Interviewer: The target is a DUF1508 domain-containing protein from Arcobacteraceae, and the binder is a nanobody. Which surface does it cover?

Target: MKENGYYVLSKREGIEEPYHWVLKAANNEVILTSENYTSKHGALNGIESVRKNCEEDENYQRLEAKDGSPYFNLRAKNHEVIGKSEMYSSKQARDNGIESVKKHGITLALVDETSSSDKGSATSAAATVTVKPERSSAKRYA

Starting nanobody: DVQLQESGGGLVQAGGSLRLSCAASGSKYIFALRGWWRQAPGKEREFVARIDFLDRTDLADSVKGRFTISIDSAENTLALQMNRLKPEDTAVYYCFAVDNGEYWGQGTQVTVSS

Folding the sequences together gives this model.
């Protein structure tokens, strides 16, 4: 199992909005699922939005489906939904899922499974990355 | 593991141009950020340019209008086009990349003669 969460970016053929991503916890369970996007760039922008918004509890909507199943949305500051959870068996399980997204959503691990040509980028498949110390005298990302 | 290798450095006359490249091997993730830093003799390492995974760019004021950072999508290599070079651009140039880890190249020497 991986020690950190990671995003998986995918493309589904034969639909108008073929791009989507999921966020997986370290145990490989999906903890957040994106909307569909028309472009890879849009999907990548959605991932950045999770990274920016996932640590603040006020960005989560705690919801119930018609059958009473708890779930949640994560929203950006402008109130657009960035991603949604699965349905949970209890409110406590949903709240644990929110804490998992808060913990893992800041990950920079991003697997690209869009194997077809794409204008936005070209990347390698996923691997576990070891943490390395900062070696620059300047700020982390300048 | 990820390794970065710079190429394209060398000696050039003032006013000339060079193009630096940085190839990554062993990468399994989309890099969140890639860029160039430089260090002149006796000076601290300084930021030159960066590009993120959304293709947004930023350049140091001292190189704006002269340098361009880009990704070669066909080769997925980082490039720095350096035009109208000045003697003060003389430095070792380092490629930098971030995913779940941070990576630096070994550096390539750029020397601009008057």
């Amino acid at each position: 199992m991986k020690e950190n969460g990671y995003y998986v970016l995918s493309k589904r053929e034969g639909i108008e909005e073929p791009y989507h991503w999921v966020l997986k916890a370290a145990n490989n369970e999906v903890i957040l699922t994106s909307e569909n996007y028309t472009s890879k760039h849009g999907a990548l922008n959605g991932i950045e939005s999770v990274r920016k918004n996932c640590e603040e509890d006020e960005n989560y909507q705690r919801l119930e489906a018609k059958d009473g199943s708890p779930y949640f949305n994560l929203r950006a500051k402008n109130h657009e939904v960035i991603g949604k959870s699965e349905m949970y068996s209890s409110k406590q399980a949903r709240d644990n899922g929110i804490e998992s997204v808060k913990k893992h959503g800041i990950t920079l691990a991003l697997v690209d499974e869009t194997s077809s040509s794409d204008k936005g980028s070209a990347t390698s498949a996923a691997a576990t990355v070891t943490v390395k110390p900062e070696r620059s005298s300047a700020k982390r990302y300048a | 593991d990820v390794q970065l290798q710079e190429s394209g450095g060398g000696l050039v006359q003032a006013g000339g141009s060079l193009r630096l490249s940085c190839a990554a091997s062993g990468s399994k993730y989309i890099f969140a950020l890639r860029g160039w830093w430089r260090q002149a003799p006796g000076k601290e390492r300084e930021f030159v340019a960066r590009i993120d995974f959304l293709d947004r760019t930023d350049l140091a004021d001292s190189v704006k209008g002269r340098f361009t950072i880009s990704i070669d999508s066909a080769e997925n290599t980082l490039a720095l086009q350096m035009n109208r070079l000045k003697p003060e651009d003389t430095a070792v140039y380092y490629c930098f990349a971030v995913d779940n880890g941070e990576y630096w190249g070994q550096g390539t020497q750029v020397t601009v003669s008057s």

Designer: Mainly a helix face spanning H41 to K52 and a neighbouring stretch from L108 to D112. The binder's CDR2 lies on the helix and its CDR1 along that stretch, with each chain numbered sequentially. However plausible they seem, all structures and binding effects here are computed, not measured.

Interviewer: What does I30->G do in CDR1?

Designer: Predicted binding is far weaker, with no reliable pose. I30 makes a backbone hydrogen bond to target L110 and rests against L110, D112 and T123. Glycine removes that packing and probably loosens the backbone.

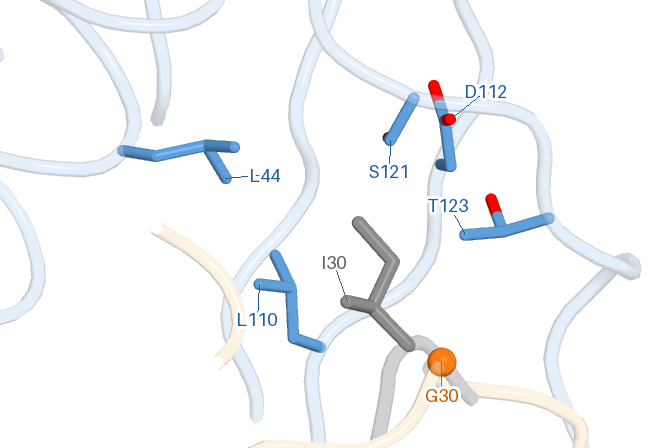
I30->G near target L110, D112 and T123, with the old side chain gray, the new one orange and target residues blue. Dashes in these pictures mark polar contacts in a single prediction; some don't hold up in repeat predictions, and the text doesn't count them.

Interviewer: And D55->G/F96->L/D99->G, across CDR2 and CDR3?

Designer: That variant is predicted to destabilize the complex severely, and no dependable pose emerges. Only D99 even grazes the target, at L108, so contacts explain little. The glycines may make the loops too flexible.

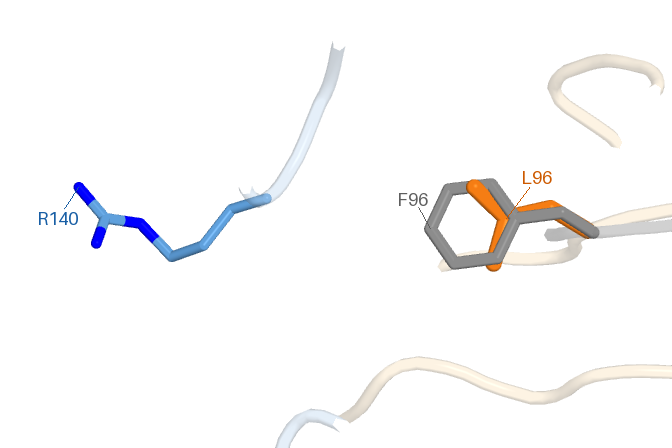
F96->L beside target R140.

Interviewer: What about E102->V in CDR3?

Designer: Predicted affinity is about the same. The glutamate skims target K132, P133 and E134, while valine meets Y141 in a shifted pose. The starting nanobody remains the working design.

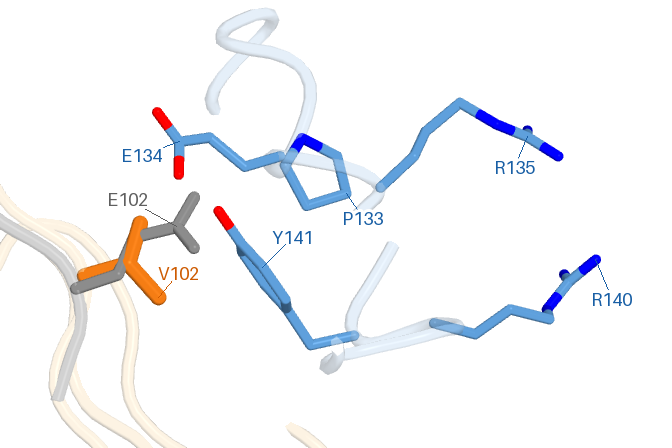
E102->V with target P133, E134 and Y141.

Interviewer: How does L54->P fare in CDR2?

Designer: Computed binding goes down sharply, leaving the pose uncertain. Leucine lies against H41, L44, N45 and E48 on the target helix. Proline has less reach and may distort the loop.

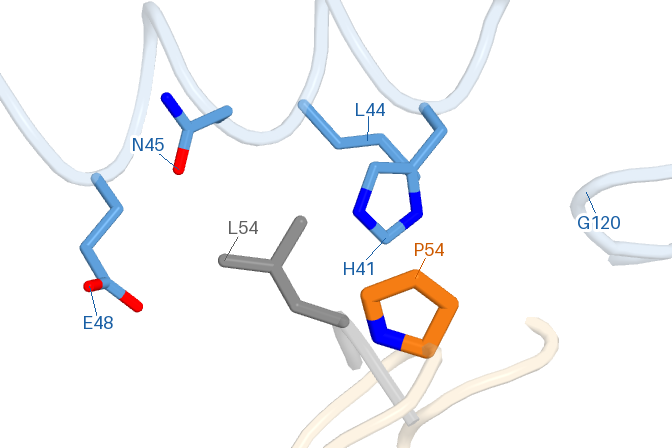
L54->P against target H41, L44, N45 and E48.

Interviewer: And R56->A, in the same loop?

Designer: It is predicted to boost binding, and becomes the working design. Arginine forms a salt bridge with target E48 but sits near the positive K52. Alanine gives up both attraction and repulsion, and the pose shifts, bringing binder W37 against target K139. Which change matters is unclear.

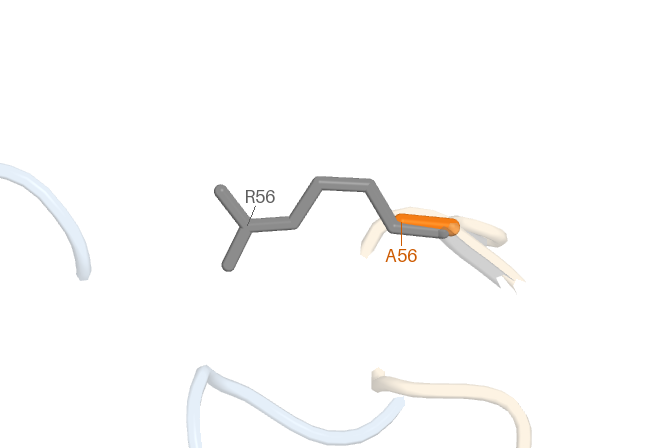
R56->A, with no target residue near enough to draw.

Interviewer: What follows from Y29->I/F53->H/L54->A?

Designer: Predicted affinity is much lower, with no trustworthy pose. Binder Y29 covers target A109 to V111, F53 covers L44, E48 and L110, and L54 lies on the helix. All become smaller, so lost hydrophobic packing is a likely cause, though no swap is isolated.

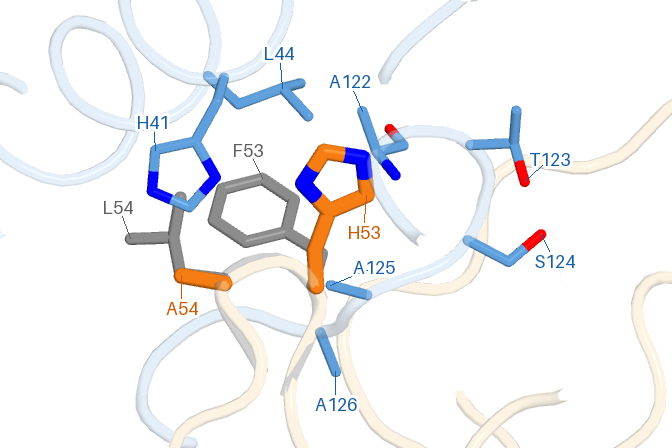
F53->H/L54->A near target H41, L44 and A122 to A126.

Interviewer: How about D99->N in CDR3?

Designer: It is predicted to diminish binding greatly. Acid and amide alike only brush target L108, so local contacts don't explain it. The pose moves, and binder W37 leaves target K139.

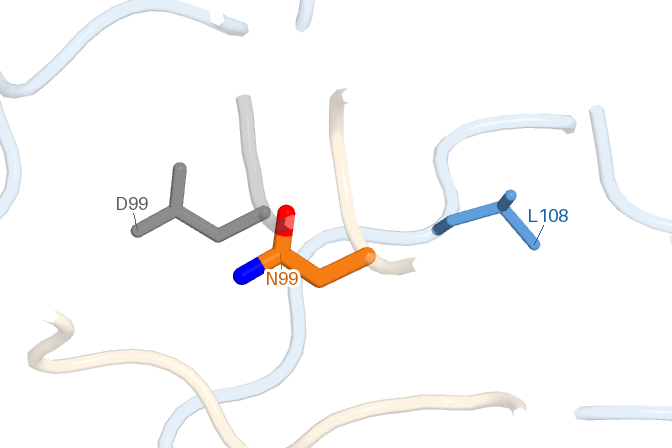
D99->N beside target L108.

Interviewer: And Y29->M in CDR1?

Designer: Predicted binding is much weaker, and the pose is unresolved. The tyrosine ring offers target A109, L110 and V111 a broad, rigid surface that flexible methionine may not reproduce.

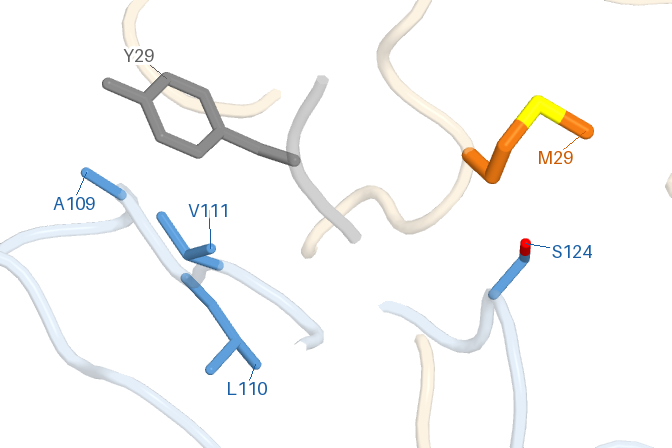
Y29->M with target A109, L110 and V111.

Interviewer: What does L33->G/R34->K/F53->W do?

Designer: Computed binding goes down. Binder position 33 loses target Y141, and 34 loses its hydrogen bond to the S124 backbone. Tryptophan keeps L110 but drops phenylalanine's contacts with the helix and A125 to A127, perhaps because it is too bulky. Binder N100 gains hydrogen bonds to target T107 and L108, evidently without making up the loss.

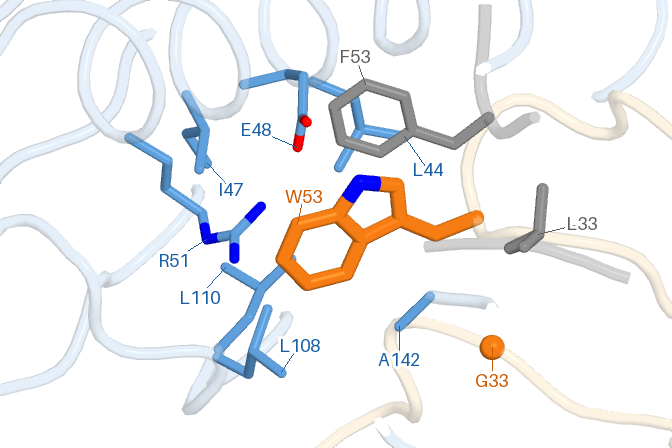
F53->W/L33->G with target L44, E48, L110 and A142.

Interviewer: And I30->L/L33->F/E102->D?

Designer: Predicted affinity is lower. Leucine preserves isoleucine's contacts with target L110 and D112. However, phenylalanine only grazes target Y141, and the shorter acid leaves V131 and Y141, which E102 reaches in the working design. Binder V98 also loses Y141, so thinner packing there may contribute.

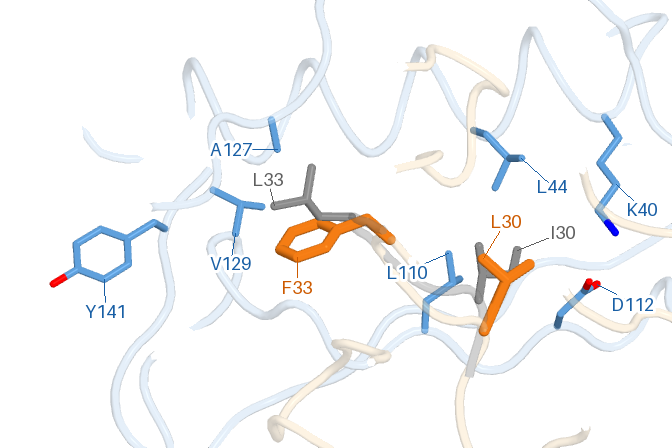
I30->L/L33->F with target L110, D112 and Y141.

Interviewer: What about A32->D/R34->E/R50->L?

Designer: These swaps are predicted to destabilize the complex greatly, and no clear pose results. Binder A32 sits against target L108, a poor place for a charge. R34 bonds to the target's S124 backbone, which glutamate is ill suited to do, while R50 just brushes S137. Blame can't be apportioned.

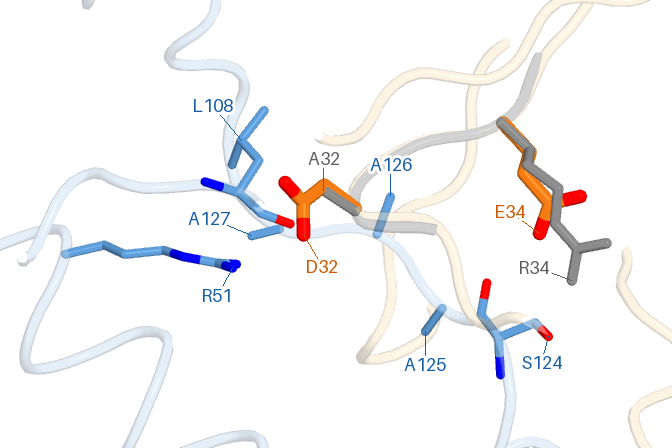
A32->D/R34->E near target L108 and S124 to A127.

Interviewer: And L33->A alone?

Designer: Predicted binding is essentially unchanged, so the working design stays. Alanine loses leucine's contact with target Y141, suggesting that this contact is dispensable.

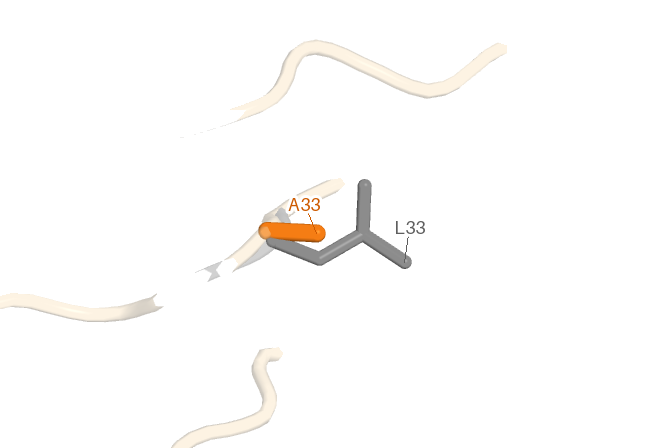
L33->A, with no target residue within drawing range.

Interviewer: How does L33->M/R34->S/D52->F fare?

Designer: Computed binding drops steeply, with no credible pose. Methionine replaces the leucine on target Y141, and serine is probably too short for arginine's bond to S124. Phenylalanine adds bulk where binder D52 skims target A125 to T128. Any of them could contribute.

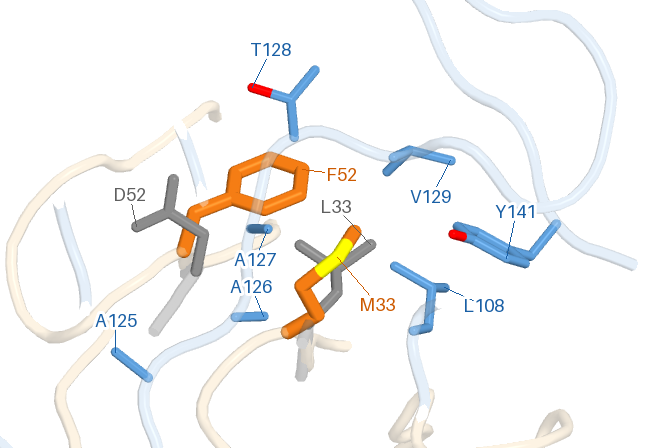
L33->M/D52->F near target A125 to T128 and Y141.

Interviewer: What about D58->R in CDR2?

Designer: It is predicted to diminish binding heavily. Neither residue holds a steady target contact, so the cause is unclear. The charge reversal may act indirectly, since the pose shifts and binder W37 loses target K139.

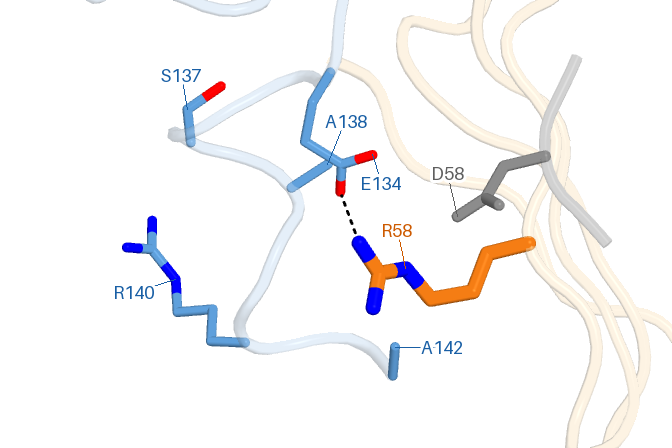
D58->R with target E134, S137 and R140.

Interviewer: And E102->P?

Designer: Predicted affinity is far lower, with no settled pose. The glutamate rests on target V131 and Y141, but valine's earlier tolerance suggests that the trouble is proline constraining the CDR3 backbone.

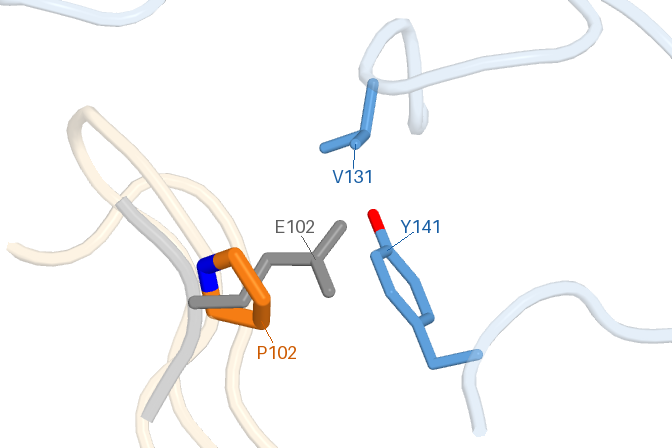
E102->P beside target V131 and Y141.

Interviewer: What does D99->N/G101->N/E102->K do?

Designer: It is predicted to stabilize the complex, and is carried forward. In a shifted pose, binder N99 settles on target L108, and N100 hydrogen-bonds to T107 and the L108 backbone. Binder N101 and K102 make no steady contact, and Y29 leaves target A109 and L110. Shedding acidic side chains may help CDR3 seat differently, but D99->N alone fares badly, so the credit goes to the combination.

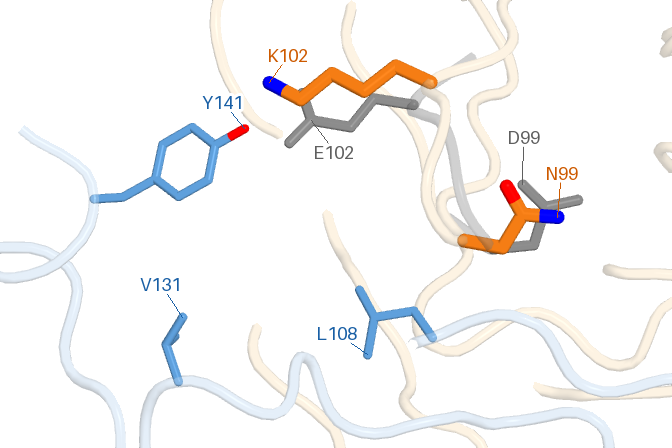
E102->K/D99->N with target L108, V131 and Y141.

Interviewer: And A56->R, restoring the arginine?

Designer: Predicted binding is stronger, making this the working design. The salt bridge to target E48 returns, as does the proximity to K52. Those contacts match the starting ones, so they don't explain the reversal. Arginine's value seems to depend on the pose that comes with the altered CDR3.

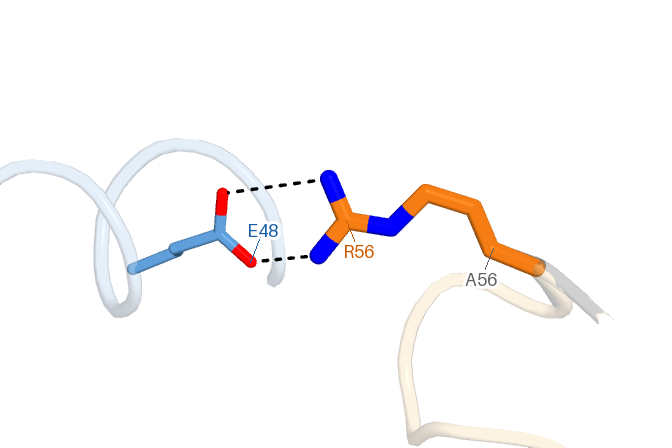
A56->R beside target E48.

Interviewer: What about N101->E?

Designer: Computed binding holds roughly level, and the swap isn't kept. In the working design, N101 lies against target P133 and E134 and hydrogen-bonds to the E134 backbone. Glutamate loses these contacts, so they appear to add little.

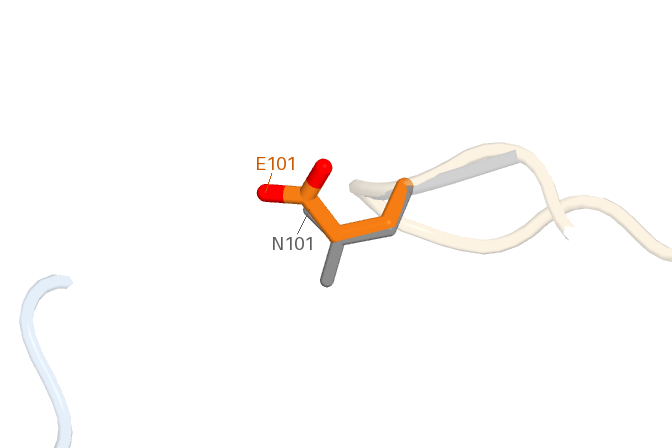
N101->E, with no target residue close enough to show.

Interviewer: Which design is best overall?

Designer: The one with D99->N/G101->N/E102->K and R56 restored. Its predicted affinity is far higher than the starting nanobody's, and its modelled interface is confident.

Final nanobody: DVQLQESGGGLVQAGGSLRLSCAASGSKYIFALRGWWRQAPGKEREFVARIDFLDRTDLADSVKGRFTISIDSAENTLALQMNRLKPEDTAVYYCFAVNNNKYWGQGTQVTVSS

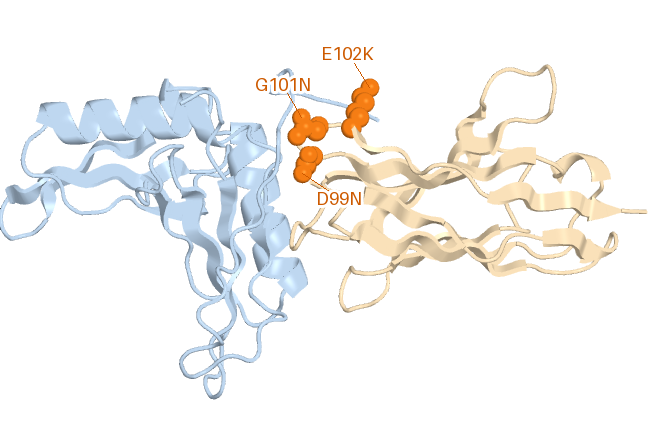
The final complex, with the target pale blue, the binder pale orange and side chains that differ from the start as orange spheres.

Interviewer: So what does this target want from a binder?

Designer: The predictions favor hydrophobic cover of the helix and the neighbouring strand. That means binder I30 on target L110, with its backbone hydrogen bond, aromatic Y29 on V111, and L54 along the helix. F53 spanning target L44, I47 and L110 and small A32 against L108 also look worth keeping, though both are only swapped in groups.

In CDR3, they favor N99, N101 and K102 together, with N100 hydrogen-bonding to target T107 and L108. In that setting, arginine at 56 is preferred, paired with target E48. Binder positions 33 and 101 tolerate some change.

They disfavor glycine at 30, methionine at 29, proline at 54 or 102, arginine at 58, and asparagine at 99 without its companion swaps.